# Mutating a minibinder against a ubiquinol-cytochrome C chaperone

Our target was the ubiquinol-cytochrome C chaperone from a Pseudomonadota bacterium.

Target sequence: MTEDLTPDPKDTAERIIAIFVDDRLKALPLPEGFWEDDYVLGFLMCGAVMLTEARHGDELEQLAAADATFEALGEMSGKGAEAMKDRVGELQNSGSLVYLDAMKMADKLVRFISGVTMAALDPVVLKAREQALGMFADGSLDPEVVPEDAAVRGVLVNHLFTDVVKERFKIEADA

Starting binder: SKTLEEKIEETLKDIDRKVAAAPGLPESIVRRAEEVKEEVKAFKKEEDTEESRMRLAFLHMDFKLEYLQNLPLN

Folding the sequences together gives this model.
């Protein structure tokens, strides 16, 4: 296992994006327009760039983490890195409020994952923690299997990405 | 774990490095970077506590997000 030693930043970005798209969302086939959507791209850009930079530390410039993210998006979407960069550039240059809002939402998640103590005081995080604790209390989650912070992260991903994207694309929830 | 003083120096260095790495960065963001650096330097007057270290981390992350939002992509 060499992942811990010298992972390629593109592979790191791809794994992060896959958590949101493949593991959590599970909307196959992905709806038309998914890889061009303002919210999807804002959330994934912020989440993947920030977490890839954090994973690789001082050795990786944020600009290089952004390049790695475009490569990952290009491969996963099948559109190529340049097309993804052009689309993100359009959203950025136009000042898309949805794109910027999605980045702010992903930023809340990133701060919580990074262990910044004050991030846990954000009203969105506090609400997610209340819901997670309720799930332990009603037996939906087993505290012997799922650590509390992991449950909070899962609820946050649902609130900030999964549920938002499903509503935007009218994807019906699984049972 | 790193002290507040060490985190301050790392933060200032990171901001300078980021600005230097993106020569096409809008002038408003370059000015914002200077404003953020002054706020970071002000932490030198703060007591070294978990709270002050976390507030510094928040300020640094605020800048990282603003930088990402304004990268010269074209």
């Amino acid at each position: 296992m060499t992942e811990d030693l010298t992972p390629d930043p593109k592979d790191t970005a791809e794994r992060i994006i896959a958590i949101f798209v493949d593991d959590r969302l599970k909307a196959l086939p992905l709806p038309e327009g998914f890889w061009e959507d303002d919210y999807v791209l804002g959330f994934l850009m912020c989440g993947a760039v920030m977490l890839t930079e954090a994973r690789h530390g001082d050795e990786l410039e944020q600009l290089a983490a952004a390049d790695a993210t475009f490569e990952a998006l290009g491969e996963m979407s099948g559109k190529g890195a340049e097309a993804m960069k052009d689309r993100v550039g359009e959203l950025q240059n136009s000042g898309s409020l949805v794109y910027l809002d999605a980045m702010k939402m992903a930023d809340k998640l990133v701060r919580f994952i990074s262990g910044v103590t004050m991030a846990a005081l954000d009203p969105v995080v506090l609400k997610a923690r209340e819901q997670a604790l309720g799930m332990f209390a009603d037996g939906s989650l087993d505290p012997e299997v799922v650590p509390e912070d992991a449950a909070v992260r899962g609820v946050l991903v649902n609130h900030l990405f999964t549920d938002v994207v499903k509503e935007r694309f009218k994807i019906e929830a699984d049972a | 774990s790193k002290t507040l003083e060490e985190k301050i120096e790392e933060t200032l260095k990171d901001i300078d490095r980021k600005v230097a790495a993106a020569p096409g960065l809008p002038e408003s963001i370059v000015r914002r970077a200077e404003e953020v650096k002054e706020e970071v330097k002000a932490f030198k007057k703060e007591e070294d506590t978990e709270e002050s270290r976390m507030r510094l981390a928040f300020l640094h992350m605020d800048f990282k997000l603003e930088y990402l939002q304004n990268l010269p992509l074209n």

Every structure and binding outcome here came from computation, and none was measured.

## Trial 1: L to I at position 71

Provided L to I at position 71 was present, the binder's hold on the target was predicted to tighten. In the binder's tail loop, both residues packed against target L63 and made a backbone hydrogen bond to target Q92. What was new was that binder Y67 also reached L63, so the branched isoleucine may have settled its neighbour. This became the running best.

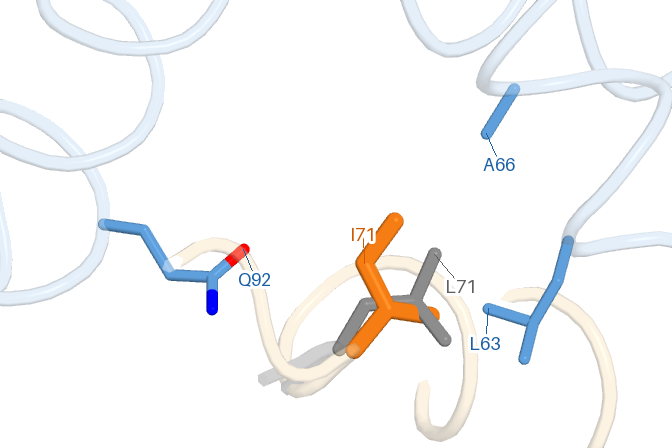
L to I at position 71 near target L63, A66 and Q92, with the old side chain gray, the new one orange and target residues blue. The close-ups each come from a single predicted structure, whose polar contacts are dashed; the text follows the consensus of the predictions, so the two can differ.

## Trial 2: M to Y at position 54, M to D at position 61

With both mutations applied to helix 3, modelled binding was roughly maintained. Binder Y54 gained a hydrogen bond to target T117 but gave up packing on V116. Binder D61 added a salt bridge to target R111, yet sat near the like-charged D107. Gains and costs may have cancelled, and neither mutation was kept.

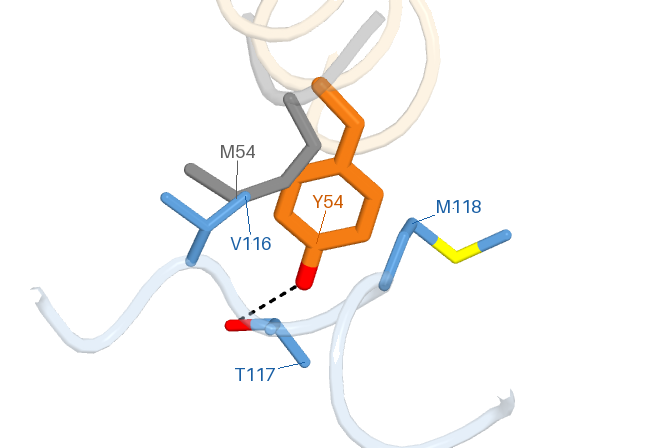
M to Y at position 54, with target V116, T117 and M118.

## Trial 3: R to S at position 17, I to L at position 71

The predicted interaction between the target and this variant suffered. In helix 1, binder R17 had packed on target E61 and formed a salt bridge with it, whereas serine offered only a hydrogen bond. Restoring leucine undid the earlier gain, and binder Y67 again lost target L63. We therefore could not pin the decline on serine, and the running best stood.

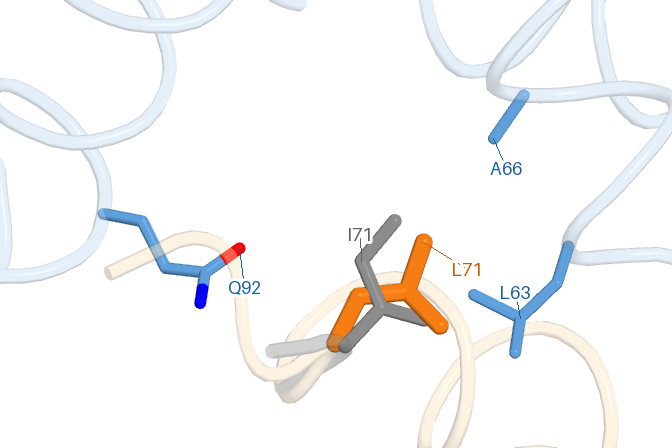
I to L at position 71, with target L63, A66 and Q92.

## Trial 4: Y to Q at position 67, L to S at position 68

The computed verdict on this pair was greatly reduced binding. Near the end of helix 3, binder Y67 had rested on target Q62 and L63, and binder L68 on target M45, C46, V49, M50 and M103. With smaller polar residues there, no reliable bound pose emerged. Presumably that greasy patch needed a nonpolar partner, and the variant was dropped.

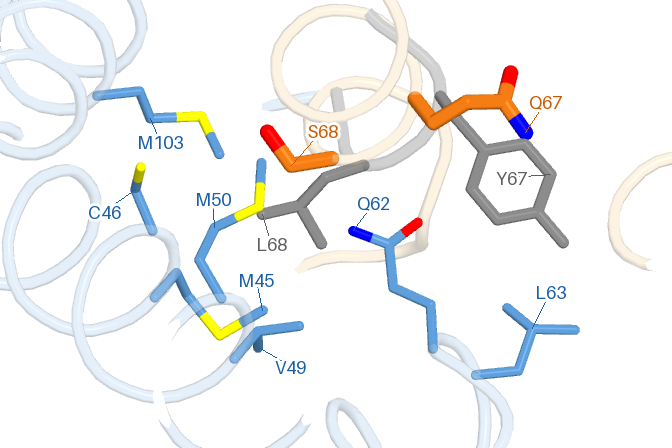
L to S at position 68 and Y to Q at position 67, laid onto the earlier pose, with target M45, C46, V49, M50, Q62, L63 and M103.

## Trial 5: E to K at position 50

Provided E to K at position 50 was present, the binder's grip was expected to loosen. Either residue only grazed target T117 from helix 3, so direct contacts explained little. Elsewhere, binder M54 lost target M118, binder L65 lost target M103, and binder E10 came near the like-charged target D58. Glutamate stayed.

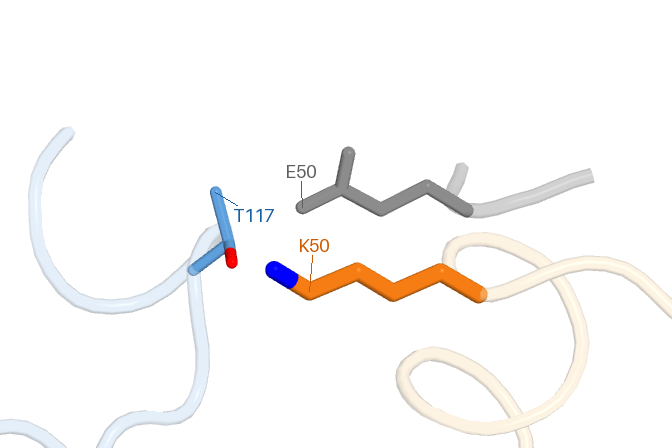
E to K at position 50, with target T117.

## Trial 6: R to N at position 55, N to A at position 74

With these mutations applied, predicted binding was about the same. Binder R55 had packed on target M118, and the terminal N74 had brushed target D86. Neither replacement held a steady contact, which suggested that those contacts mattered little. The running best did not change.

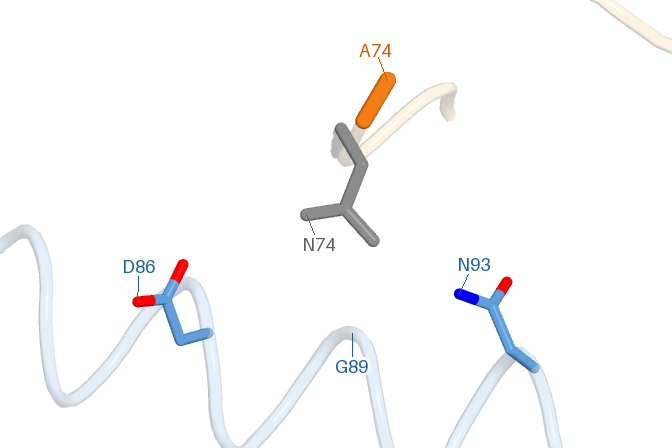
N to A at position 74, with target D86, G89 and N93.

## Trial 7: L to S at position 73

The modelled interaction with this variant suffered badly. From the tail loop, binder L73 had nestled among target F70, K85, V88 and G89, while serine merely skimmed Q92 and N93. Even the distant salt bridge from binder R17 to target E61 disappeared. The leucine looked like a hydrophobic anchor, and it was retained.

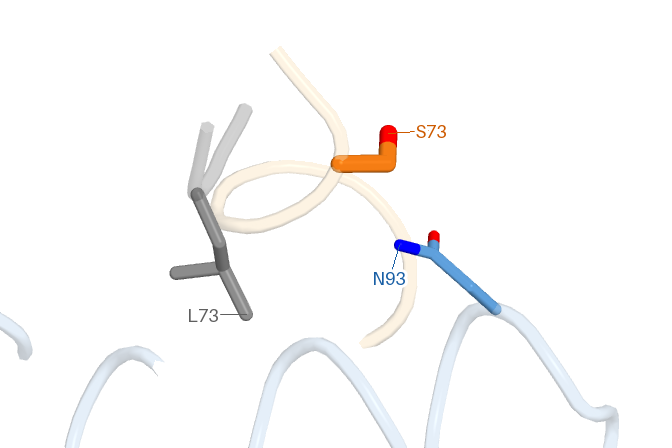
L to S at position 73, with the old binder laid onto the new pose and target N93 drawn.

## Trial 8: F to M at position 58, L to H at position 65

The verdict on these helix 3 mutations was essentially unchanged predicted binding. Binder M58 kept the phenylalanine's packing on target R111, V116 and M118, losing A119. Binder H65 kept target M103 and D107, losing M50. Both replacements were apparently bulky enough to do most of the job, but neither was adopted.

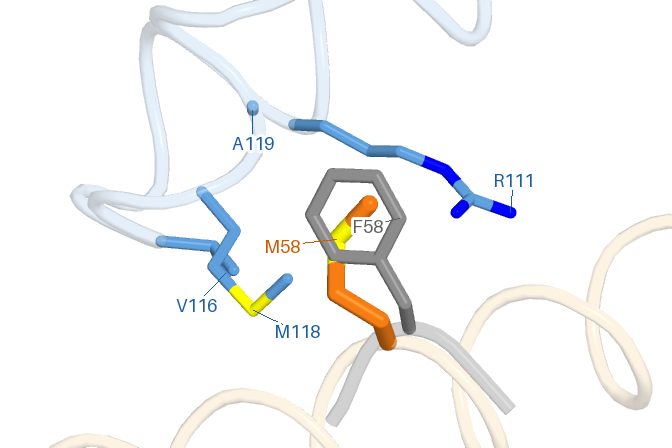
F to M at position 58, with target R111, V116, M118 and A119.

## Trial 9: E to Y at position 50, D to L at position 62

Provided both were present, the binder's hold was predicted to loosen sharply. Binder D62 had formed a salt bridge with target R111, which leucine could not do. The binder took a different pose altogether, with its Y50 at target K166 and A175 and its L62 on target V146. Losing the bridge may have contributed, though the mutations were not tested separately. We kept the running best.

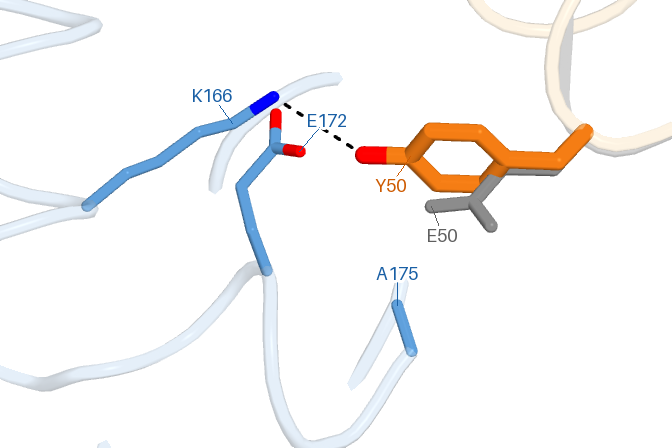
E to Y at position 50, with the old binder laid onto the new pose and target K166, E172 and A175 drawn.

## Trial 10: K to R at position 18, Y to V at position 67

With this pair applied, computed binding was reduced. Binder R18 preserved the lysine's salt bridge to target E53 but not its packing on Q62. Binder V67 hardly reached target Q62, where tyrosine had covered both Q62 and L63. Thinner packing from both helices was a plausible cause, and the pair was set aside.

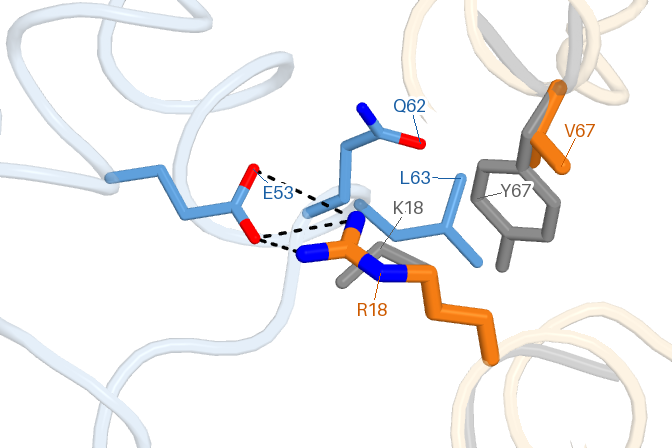
K to R at position 18 and Y to V at position 67, with target E53, Q62 and L63.

## Trial 11: R to E at position 17

The predicted interaction with this variant weakened. Binder R17 had paired with E61 in an acidic target loop, and glutamate found no lasting contact there. This mutation came alone, so it gave cleaner evidence that the loop preferred a positive partner. Arginine remained.

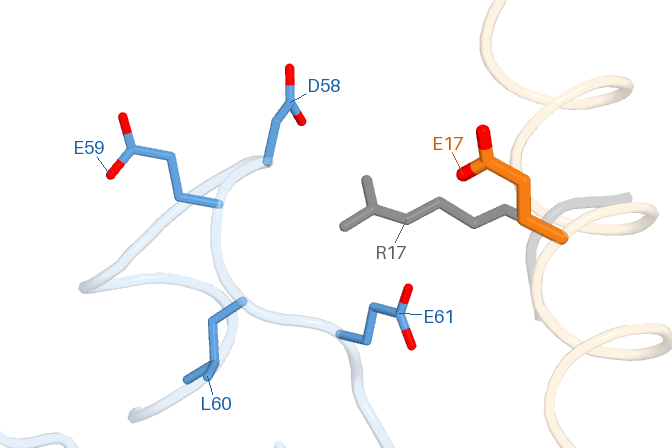
R to E at position 17, with target D58, E59, L60 and E61.

## Trial 12: K to R at position 44, M to Q at position 54

The computed verdict here was improved binding. Position 44, in binder helix 2, made no steady target contact before or after. Binder Q54 kept the methionine's packing on target V116, T117 and M118, and its amide added hydrogen bonds to T117 and the M118 backbone. That made glutamine the likelier contributor, although nothing isolated it. Both mutations entered the running best.

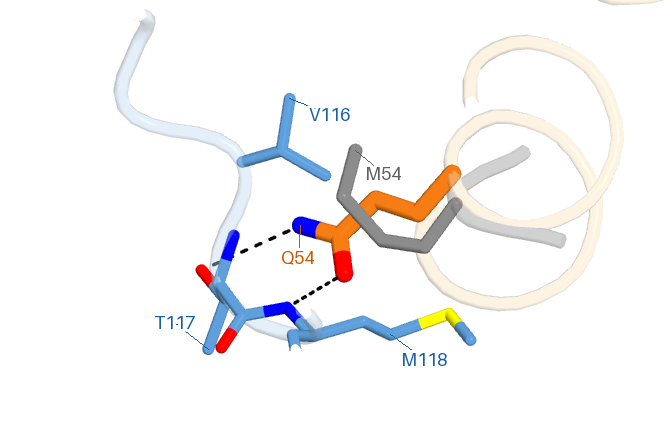
M to Q at position 54, with target V116, T117 and M118.

## Trial 13: N to Y at position 70

Provided N to Y at position 70 was present, the modelled hold slackened greatly. At the end of helix 3, both residues only brushed target Q92. Binder Q69 and L73 gained contacts with Q92, but binder Q54 traded its hydrogen bonds for one to the target's T117 backbone, and binder L65 left target M50. These shifts did not clearly explain so large a drop. Asparagine stayed.

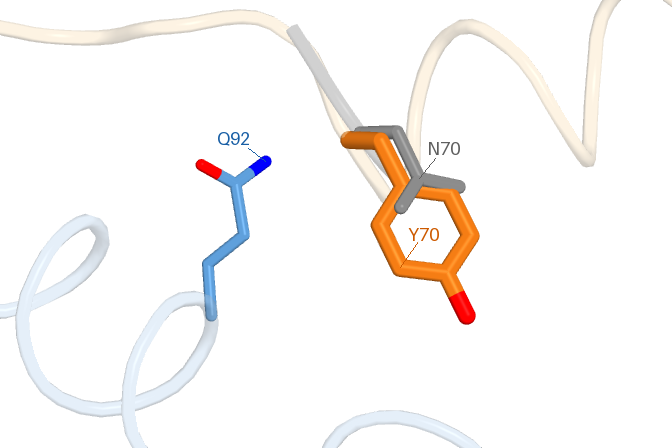
N to Y at position 70, with target Q92.

## Trial 14: A to I at position 21, L to D at position 65

With both applied, predicted binding fell steeply. Binder A21 had lain just within reach of target E61 and L63, and binder L65 had packed on target M50, M103 and D107. The variant had no dependable pose. Histidine had been tolerated at 65, so an acid beside target D107 was a reasonable suspect, though isoleucine might also have crowded the interface. Neither was kept.

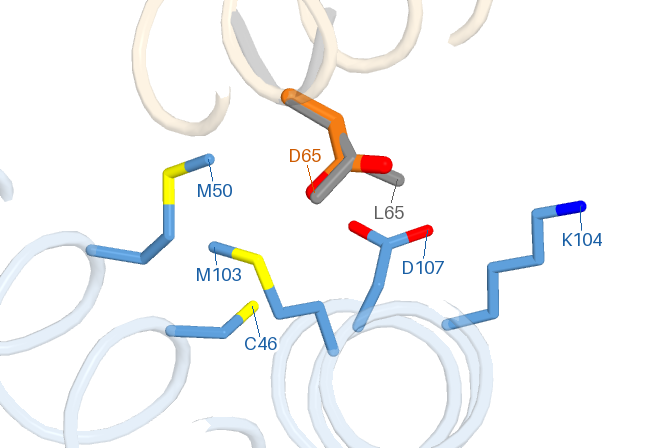
L to D at position 65, laid onto the earlier pose, with target C46, M50, M103, K104 and D107.

## Trial 15: K to E at position 64, Q to D at position 69

The computed interaction with this variant suffered severely. Binder K64 had packed on target M50 and made a backbone hydrogen bond to Q62, while binder Q69 had lain against target L100 and M103. Again, no convincing pose was found. Acids probably suited neither those nonpolar surfaces nor the nearby target E53, and the running best stood.

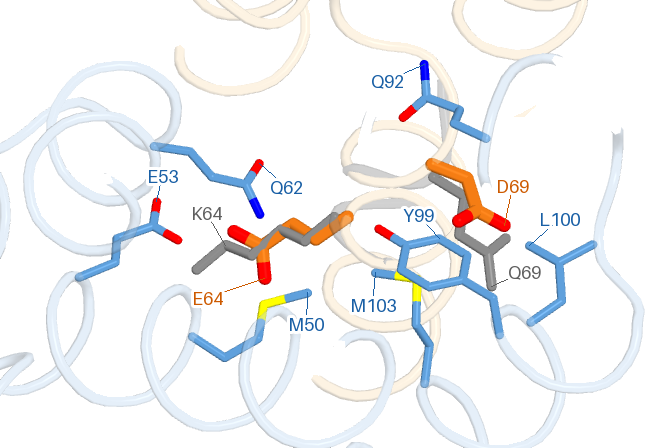
Q to D at position 69 and K to E at position 64, laid onto the earlier pose, with target M50, E53, Q62, Q92, Y99, L100 and M103.

## Trial 16: L to A at position 73

The verdict on this mutation was much weaker predicted binding. Of the leucine's target partners, alanine retained only V88. The pose shifted, and binder Q54 lost its hold on target T117 and M118. Taken with serine, this suggested that being nonpolar was not enough: the site needed bulk. Alanine was discarded.

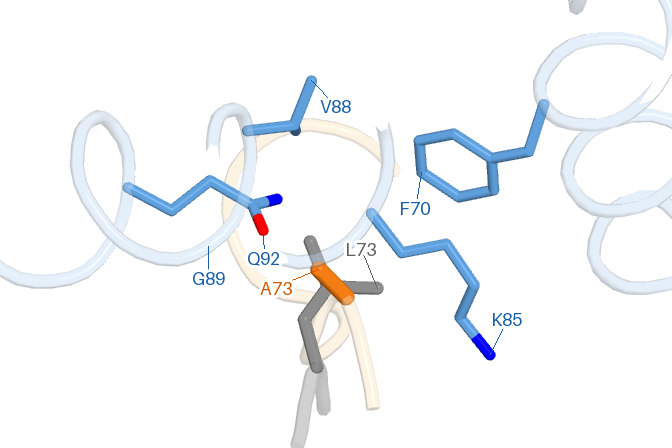
L to A at position 73, with target F70, K85, V88, G89 and Q92.

## Trial 17: K to G at position 64

Provided K to G at position 64 was present, the binder's hold was expected to weaken greatly. Glycine kept the backbone hydrogen bond to target Q62 but could not pack on M50. Binder L65 also lost target M50, and binder Y67 lost target L63. The lysine's long side chain probably supported this packing, and glycine may also have destabilized the helix. Lysine stayed.

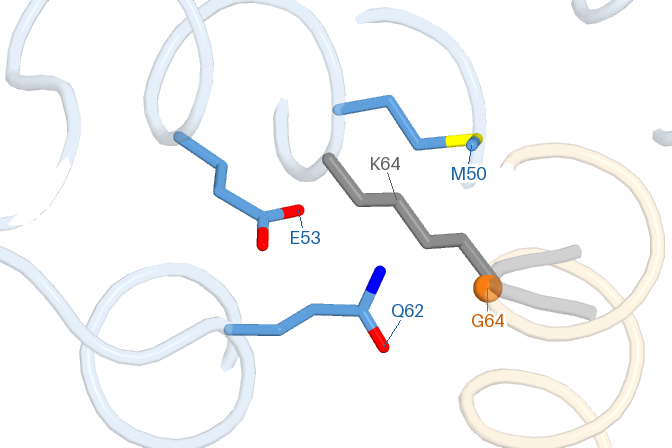
K to G at position 64, with target M50, E53 and Q62.

## Trial 18: A to Y at position 57, L to F at position 73

With these mutations applied, modelled binding was enhanced. Binder A57 had made no steady contact, whereas tyrosine packed on target R111, S114 and V116 and hydrogen-bonded to S114. Binder F73 kept target F70, K85 and V88, lost G89, and reached M45, A66 and Q92. Some neighbouring packing went, including binder F58 on target V116. Both rings plausibly filled spare room, but we could not divide the credit. Both were carried forward.

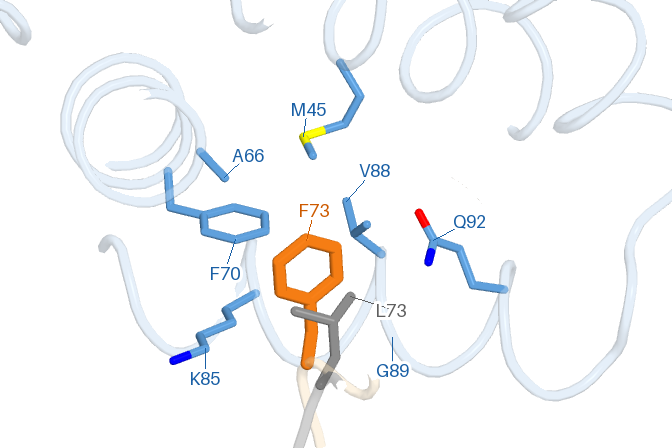
L to F at position 73, with target M45, A66, F70, K85, V88, G89 and Q92.

## What this target wanted from a binder

That brought us to the overall best, which carried R44, Q54, Y57, I71 and F73. It was predicted to bind far better than the start, with a confidently modelled interface.

Final binder: SKTLEEKIEETLKDIDRKVAAAPGLPESIVRRAEEVKEEVKAFRKEEDTEESRQRLYFLHMDFKLEYLQNIPFN

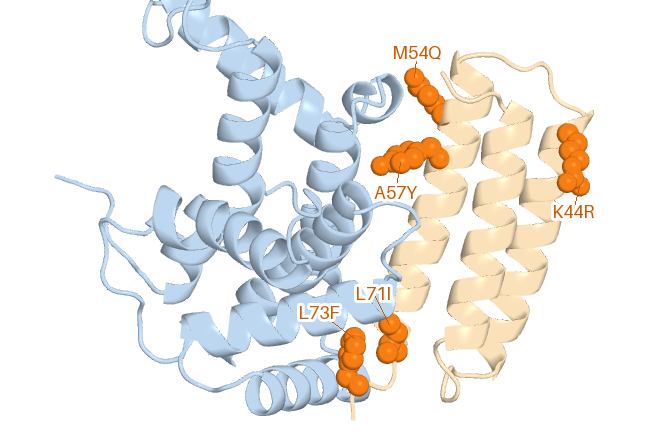
The final complex, with the target pale blue, the binder pale orange and side chains that differ from the start as orange spheres.

The predictions favored an interface carried by helix 3 and the tail loop. Binder position 73 needed a large hydrophobic side chain against target F70 and V88, and isoleucine beat leucine at 71. The best design kept Y67 on target Q62, L68 on target V49 and M103, and a bulky, uncharged residue at 65. Further along the target, around R111 to M118, the favored arrangement combined packing with hydrogen bonds from binder Q54 and Y57.

The predictions also favored complementary charges: binder R17 against target E61, binder K18 and K64 near target E53, and binder D62 against target R111.

What they disfavored was a small residue at binder position 73, glycine at 64, glutamate at 17, lysine at 50 and tyrosine at 70. Shrinking 67 and 68, or placing acids at 64, 65 and 69, also looked risky, although that evidence came only from paired mutations.